Reshaping a nanobody against a Rieske domain protein

The surface this nanobody covers is made mostly of loops, on a Rieske domain-containing protein from Alphaproteobacteria. A tyrosine and an arginine near the N-terminus lie beside a short stretch containing an aspartate and a proline, and a neighboring loop offers a run of aromatic, aliphatic and polar side chains. All the structures and binding effects described here are computed, and none has been measured.

Target sequence: MSDAWKSYRGAPAEGAILCDAHDIGEGSLKSIKFGPADFPILIVRSAGTLAAYVNACPHQYLPLDHRGDNVLSADGTVLRCTNHSAGFRVQDGIGVEGLGLNCALDAIPIVVDDDGQIRVHGASAH

Starting nanobody: QVQLQESGGGLVQAGGSLRLSCAASGSLSSEDIVGWYRQAPGKQREFVAISWGRFTNEAGSVKGRFTISRDNAKNTVYLQMNSLEPEDTAVYYCNVHKDDDEYWGQGTQVTVSA

Modelled complex:
Amino acid sequence: MSDAWKSYRGAPAEGAILCDAHDIGEGSLKSIKFGPADFPILIVRSAGTLAAYVNACPHQYLPLDHRGDNVLSADGTVLRCTNHSAGFRVQDGIGVEGLGLNCALDAIPIVVDDDGQIRVHGASAH
Amino acid sequence: QVQLQESGGGLVQAGGSLRLSCAASGSLSSEDIVGWYRQAPGKQREFVAISWGRFTNEAGSVKGRFTISRDNAKNTVYLQMNSLEPEDTAVYYCNVHKDDDEYWGQGTQVTVSA
């Protein structure tokens, strides 16, 4: 998992609580603005995956959900930018459609803690 | 409808600085997404910088050299360009996303001589 998410101004620190995992149902997304810099995060639960991404579509860095909330594909496997023909795999953010090819969303490593909170967790220390 | 007018372009020697301004005819709010793009001759228009809310980002090729800012009270977006290189030569366009609409300026030429 890339560390690119750390290069953004206002990126959350290790251990930061993002939201309650119960706030995100199966087949759903949650868009949050974290901290004083309004760091944009998109959290998705779909197809056995709970994943977080910087909510900025590569190339123009617009939020994926800027034009609406129809971001998740019908089969729940692709996140689509509402501004561009770009699609990214839910599991790892790798671009798989259109302008997303050869690009990726910037993944934010997360865990769910014992209290049911989604936390930033840099598991990719190796 | 929003009209955007860029200014502040010109000829500058490498290593110099320019500050571009983009005046909007309507009000800008923190929810509006503002950005700068550029297009060199024979190339596709490319992302330079974006701002929405308190979030900002700049393209990797200009990060550390260019800074986007905005003054919503003046309905103006800025691009501070430092350490200019000849590769920065392009027409620079202001862009605003307001509600579901996208607006572009007519562009301002920046020319960086060696």
């Amino acid at each position: 998992m890339s560390d690119a998410w750390k290069s953004y101004r206002g990126a959350p620190a290790e251990g930061a609580i993002l939201c309650d995992a119960h706030d995100i149902g199966e087949g759903s997304l949650k868009s949050i603005k974290f901290g004083p810099a309004d760091f944009p995060i998109l959290i998705v639960r779909s197809a056995g995956t709970l994943a977080a991404y910087v909510n900025a579509c590569p190339h123009q860095y617009l939020p994926l959900d800027h034009r609406g909330d129809n971001v998740l594909s019908a089969d729940g496997t692709v996140l689509r930018c509402t501004n561009h023909s770009a699609g990214f795999r839910v599991q790892d953010g790798i671009g798989v459609e259109g302008l997303g090819l050869n690009c990726a969303l910037d993944a934010i490593p997360i865990v769910v803690d014992d209290d049911g909170q989604i936390r930033v967790h840099g598991a990719s220390a190796h | 409808q929003v009209q955007l007018q860029e200014s502040g372009g010109g000829l500058v020697q490498a290593g110099g600085s320019l500050r571009l301004s983009c005046a909007a005819s309507g009000s800008l709010s923190s929810e509006d997404i503002v950005g700068w793009y550029r297009q060199a001759p024979g190339k596709q228009r490319e992302f330079v910088a974006i701002s929405w809310g308190r979030f900002t980002n700049e393209a990797g090729s200009v990060k550390g050299r260019f800074t986007i800012s905005r003054d919503n009270a003046k309905n103006t977006v800025y691009l501070q360009m430092n350490s200019l290189e000849p590769e920065d030569t392009a027409v620079y366009y202001c862009n605003v996303h307001k509600d579901d609409d996208e607006y572009w300026g007519q562009g301002t030429q920046v020319t960086v001589s060696a």

Residues are numbered sequentially along each chain, without an antibody numbering scheme. At the start, the binder's CDR2 puts W52 against target P40 and P63, F55 against Y8 and P40, and N57 against Y8, while its R54 forms a salt bridge with target D38. Binder I33, Y37, F47, I50 and H97 cover the target loop from Q60 to H66, and binder D100 hydrogen bonds through its backbone to target R67. Each variant is built on the best design so far and compared with it.

The first swap, F55->S in CDR2, scores far below the starting design. The phenylalanine rests on target Y8 and P40, and with serine the model cannot place the binder reliably. A small hydroxyl side chain offers little to those rings, so the likely cause is the loss of a hydrophobic anchor.

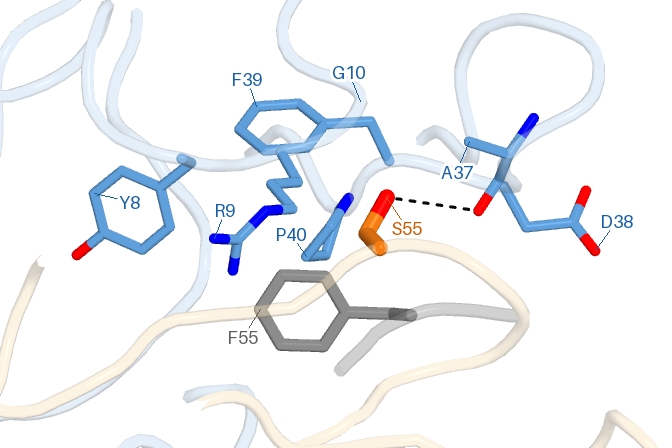
F55->S near target Y8, F39 and P40, with the old side chain in gray, the new one in orange and target residues in blue. Here and below, any dashes link polar atoms that lie close in one sampled model; the text counts only contacts that most of the models share.

W52->R, also in CDR2, is predicted to be helpful. Arginine keeps the tryptophan's contacts with target P40 and P63 and adds hydrogen bonds to the backbone of target N55 and Y61. Binder F55 also comes to touch target D38. The long side chain seems to do two jobs, lying against the prolines while its tip reaches backbone carbonyls. This becomes the best design so far.

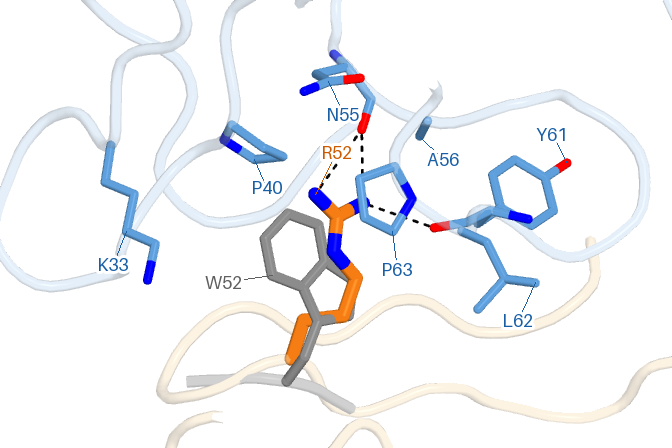
W52->R among target P40, N55, Y61 and P63.

With E58->A in CDR2, the binder is predicted to bind more weakly. The glutamate forms a salt bridge with target R9, whereas alanine makes no lasting contact. Binder R54 picks up a backbone hydrogen bond to R9, but both it and F55 lose contact with target D38. The charge pair may therefore help position the loop too, and E58 stays.

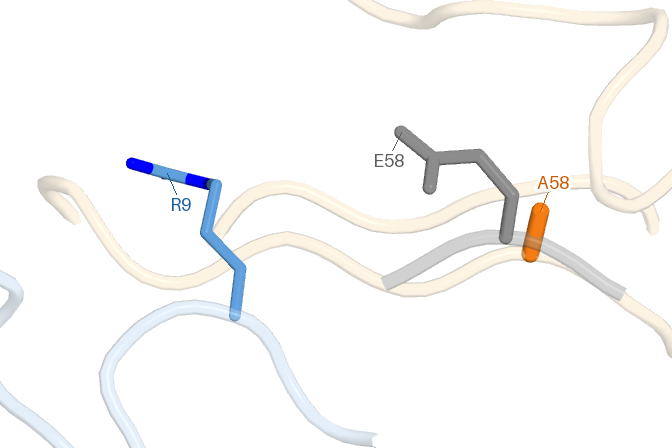
E58->A beside target R9.

A variant combining I50->R, G53->Q and D100->L is much less likely to bind, by the model. Beforehand, binder I50 sits on target Y61 and L62, G53 grazes D38, and the backbone of D100 bonds to R67. Afterwards there is no dependable binding arrangement to inspect. Forcing a large charged group against a hydrophobic patch is a plausible problem, but the blame cannot be divided among the swaps, and all are dropped.

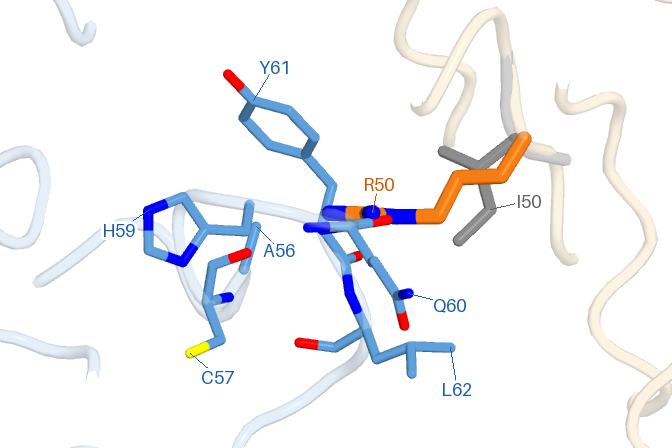
I50->R near target Q60, Y61 and L62, with the variant laid onto the earlier design's pose.

Together, R52->W, R54->S and T56->G in CDR2 are expected to hurt badly. Tryptophan touches target P40, Y61 and P63 but lacks the arginine's hydrogen bonds. Serine 54 bonds backbone to backbone with target A37 and gives up D38, as does binder F55. Glycine 56 only brushes target Y8 and R9, where threonine hydrogen bonds to R9. Undoing W52->R probably contributes, though its share is unknown. None of these is kept.

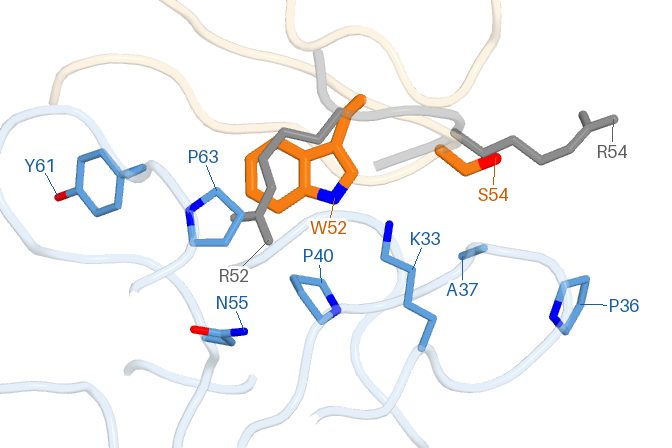
R52->W and R54->S near target A37, P40, Y61 and P63.

N57->F in CDR2 scores above the best design so far and is carried forward. Asparagine touches only target Y8, while phenylalanine reaches both Y8 and Y61. A nonpolar ring is a natural partner for two tyrosines, and bridging them probably explains the gain. Binder K63 also acquires a hydrogen bond to the backbone of target S7.

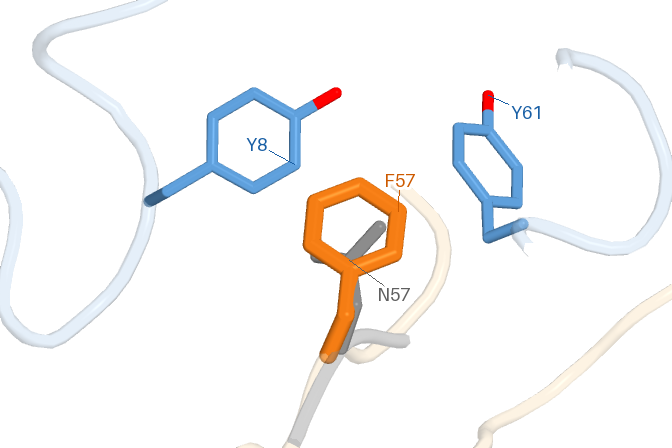
N57->F with target Y8 and Y61.

Next, G53->K in CDR2 is predicted to be very harmful. The glycine hardly meets target D38, and the lysine ends up near target K33, placing positive charge next to positive charge. Binder R54 and F55 lose contacts with D38 as well. Repulsion, added bulk or the loss of glycine's flexibility could each disturb the loop, and G53 is retained.

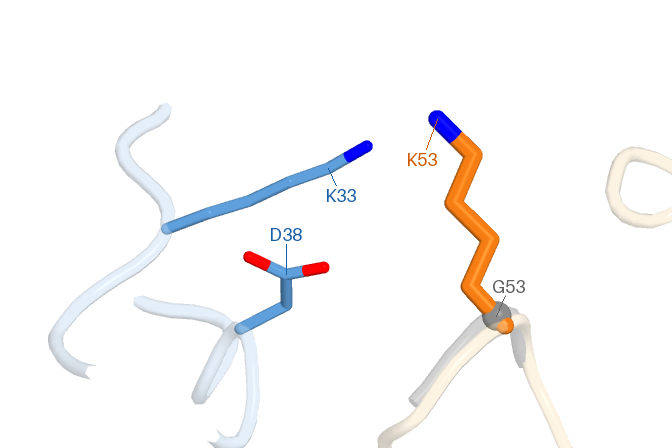
G53->K near target K33 and D38.

D100->G in CDR3 is predicted to be harmless, with no real gain either. The hydrogen bond to target R67 comes from the binder's backbone, so glycine makes it just as aspartate does. The side chain appears dispensable, but the swap is not adopted here.

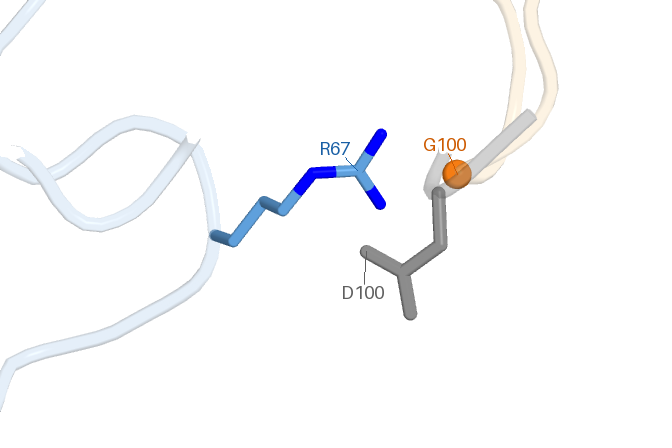
D100->G beside target R67.

On its own, T56->G in CDR2 scores far below the best design so far. Threonine bonds to target R9 through both side chain and backbone, and glycine keeps only a backbone link. Binder R52 also loses target P40 and its bonds to N55 and Y61, ending up near the like-charged K33. Binder E31 pairs with K33 but comes close to the acidic D38. In this sequence the swap seems to unsettle the loop, and it is set aside.

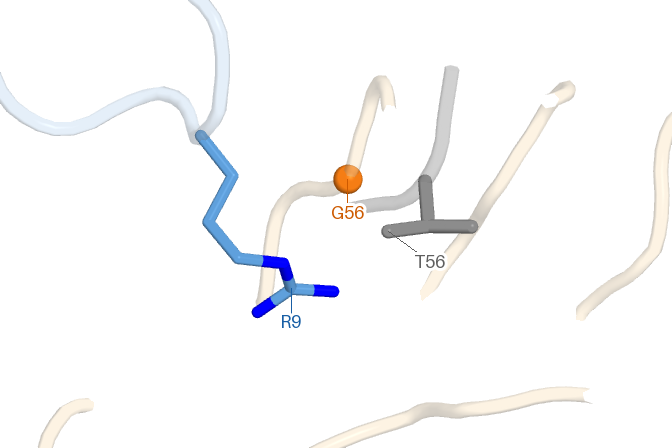
T56->G next to target R9.

The CDR3 swap D99->S leaves the prediction essentially unchanged. Aspartate only skims target H66, while the serine variant makes a backbone hydrogen bond to it. An extra bond at the rim, where water can do the same job, may be worth little. D99 remains.

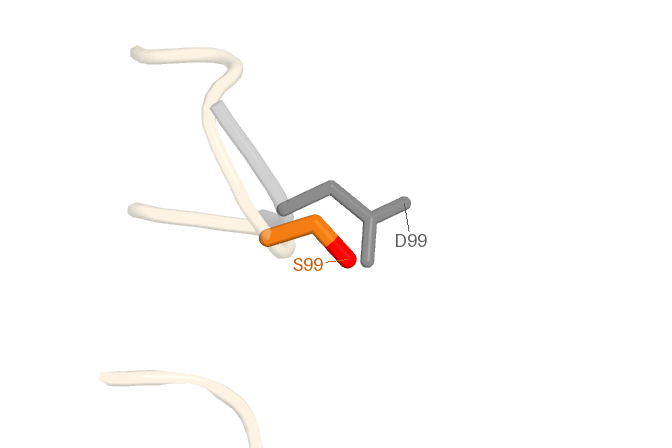
D99->S, with no target residue close enough to be drawn.

The combination of I33->F, F55->V and E58->W is predicted to bind far more weakly and is discarded. In CDR1, phenylalanine 33 touches target L62, P63 and H66 just as isoleucine does. Valine 55 reaches target A37, F39 and P40 but loses Y8, D38 and a backbone bond to A37. Tryptophan 58 finds no stable partner in place of the R9 salt bridge. Binder I50 also loses target Y61, and R52 leaves P40 and N55 for the vicinity of K33. The result fits the earlier single swaps at 55 and 58, without telling us whether F33 is tolerated.

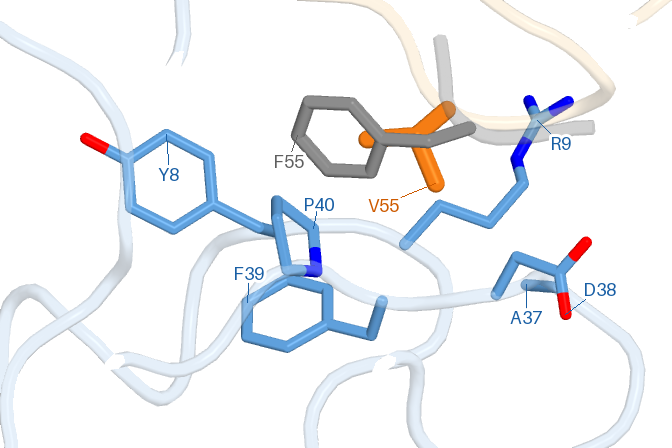
F55->V near target Y8, A37, F39 and P40.

R54->K in CDR2 scores about level with the best design so far, so it is not taken up. Lysine still lies against target A37 and D38, but the salt bridge and the hydrogen bonds to P36 and D38 disappear, along with binder F55's contact with D38. Those interactions evidently contribute less than their appearance suggests.

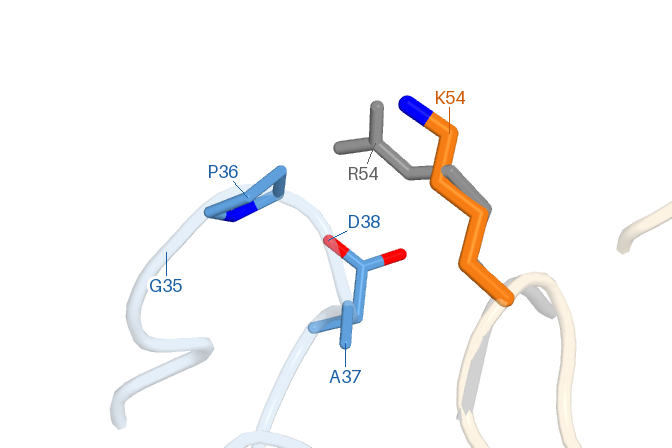
R54->K alongside target P36, A37 and D38.

A variant with R54->G, T56->G and D100->G is predicted to bind more tightly and becomes the best design so far. Glycine 54 trades the arginine's contacts, including the D38 salt bridge, for a backbone-to-backbone bond with target A37. Glycine 56 bonds the same way to target R9, and glycine 100 no longer holds R67. Binder R52 leaves target P40, N55 and Y61 to lie against K33, despite their like charges, and bond to the backbone of D38.

T56->G is very harmful alone in the predictions and D100->G is neutral, so context matters. Perhaps glycines on both sides of F55 let CDR2 settle into a different backbone fit. The contacts do not establish that, and R54->G is never tested alone, so the credit belongs to the set.

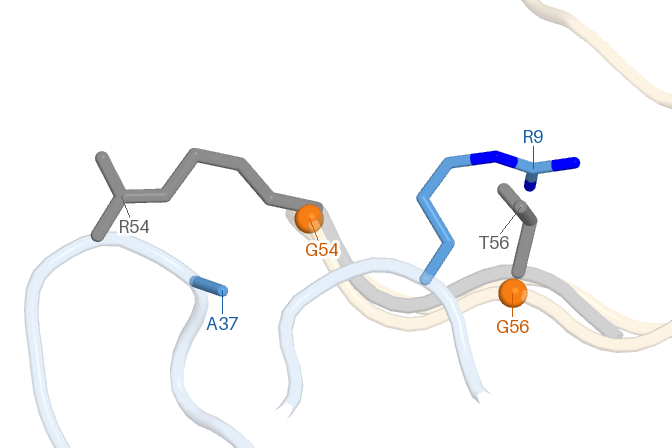
R54->G and T56->G near target A37 and R9, with the old binder laid onto the new pose.

H97->Y in CDR3 is expected to hurt, and histidine stays. Both rings touch target L62 and H66, but only histidine hydrogen bonds to H66, which suggests that its size and ring nitrogens suit this spot. Elsewhere, binder E31 gains a salt bridge with target K33 while approaching the like-charged D38.

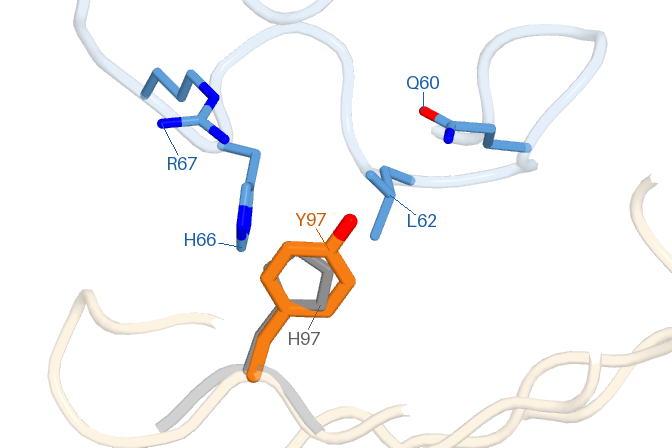
H97->Y near target L62 and H66.

R52->H makes little predicted difference and is not kept. Histidine gives up the bond to the backbone of target D38, but it also escapes the positive charge of K33 and rests on P40. Binder I33 regains target H66. These changes may roughly cancel, so arginine does not look essential in the glycine-rich loop.

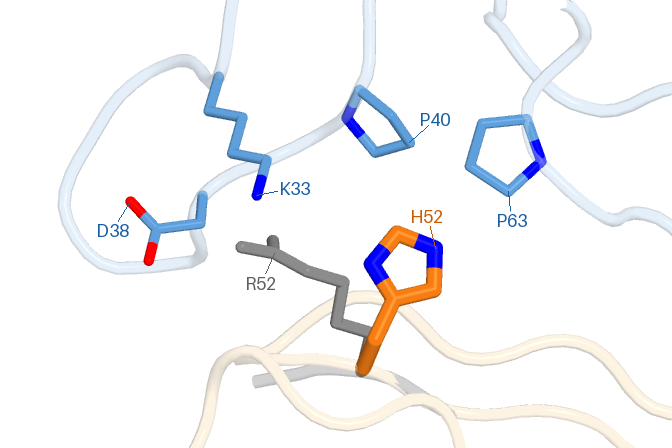
R52->H among target K33, D38, P40 and P63.

With R52->E, F55->N and H97->W together, the binder is far less likely to bind, by the model, and the variant is rejected. No trustworthy complex emerges to replace R52's bond to target D38, F55's contacts with Y8, F39 and P40, or H97's bond to H66. Earlier swaps make positions 55 and 97 reasonable suspects, but no single cause is isolated.

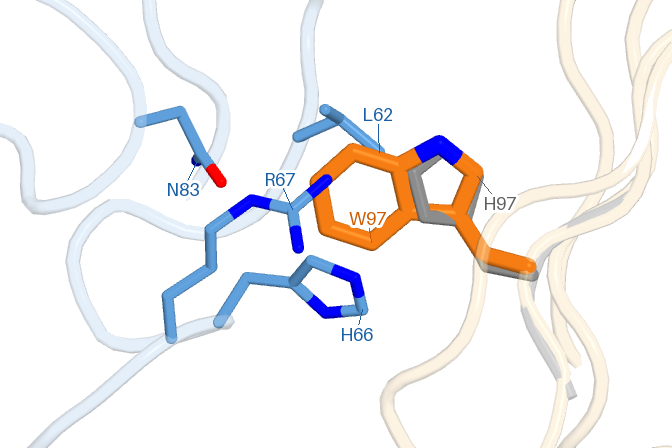
H97->W near target L62, H66 and R67, with the variant laid onto the earlier design's pose.

The best design overall carries W52->R, R54->G, T56->G, N57->F and D100->G. It scores far above the starting nanobody, and the model is confident of its interface.

Final nanobody: QVQLQESGGGLVQAGGSLRLSCAASGSLSSEDIVGWYRQAPGKQREFVAISRGGFGFEAGSVKGRFTISRDNAKNTVYLQMNSLEPEDTAVYYCNVHKDGDEYWGQGTQVTVSA

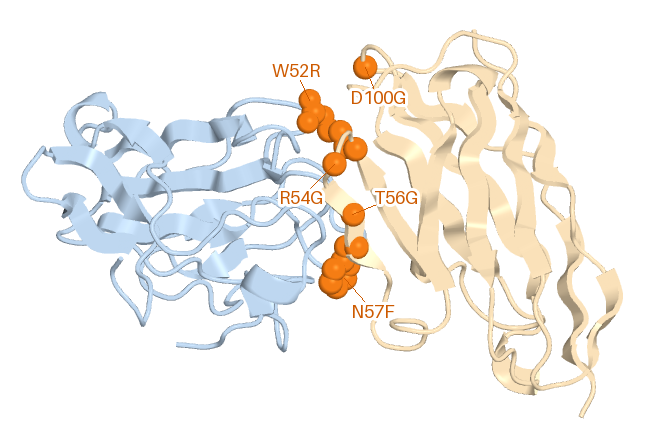
The whole final complex, with the target in pale blue, the binder in pale orange and side chains that differ from the start as orange spheres.

For this target, the predictions favor aromatic rings at binder position 55, against target Y8, F39 and P40, and at 57, spanning Y8 and Y61. They favor glutamate at 58 opposite target R9 and histidine at 97 against L62 and H66. Binder I33, Y37, F47 and I50 cover the target's H59 to P63 stretch, and E102 pairs with R67, though none of these is tested individually. At 52, arginine is preferred to tryptophan in the original loop, and histidine does equally well in the final one. Glycines at 54 and 56, bonding to the backbone of target A37 and R9, are favored as part of a set with G100, while the side chains at 99 and 100 seem to matter little.

The predictions argue against a small or polar residue at 55, lysine at 53 near target K33, losing the acid at 58, a larger ring at 97, and glycine at 56 without accompanying changes.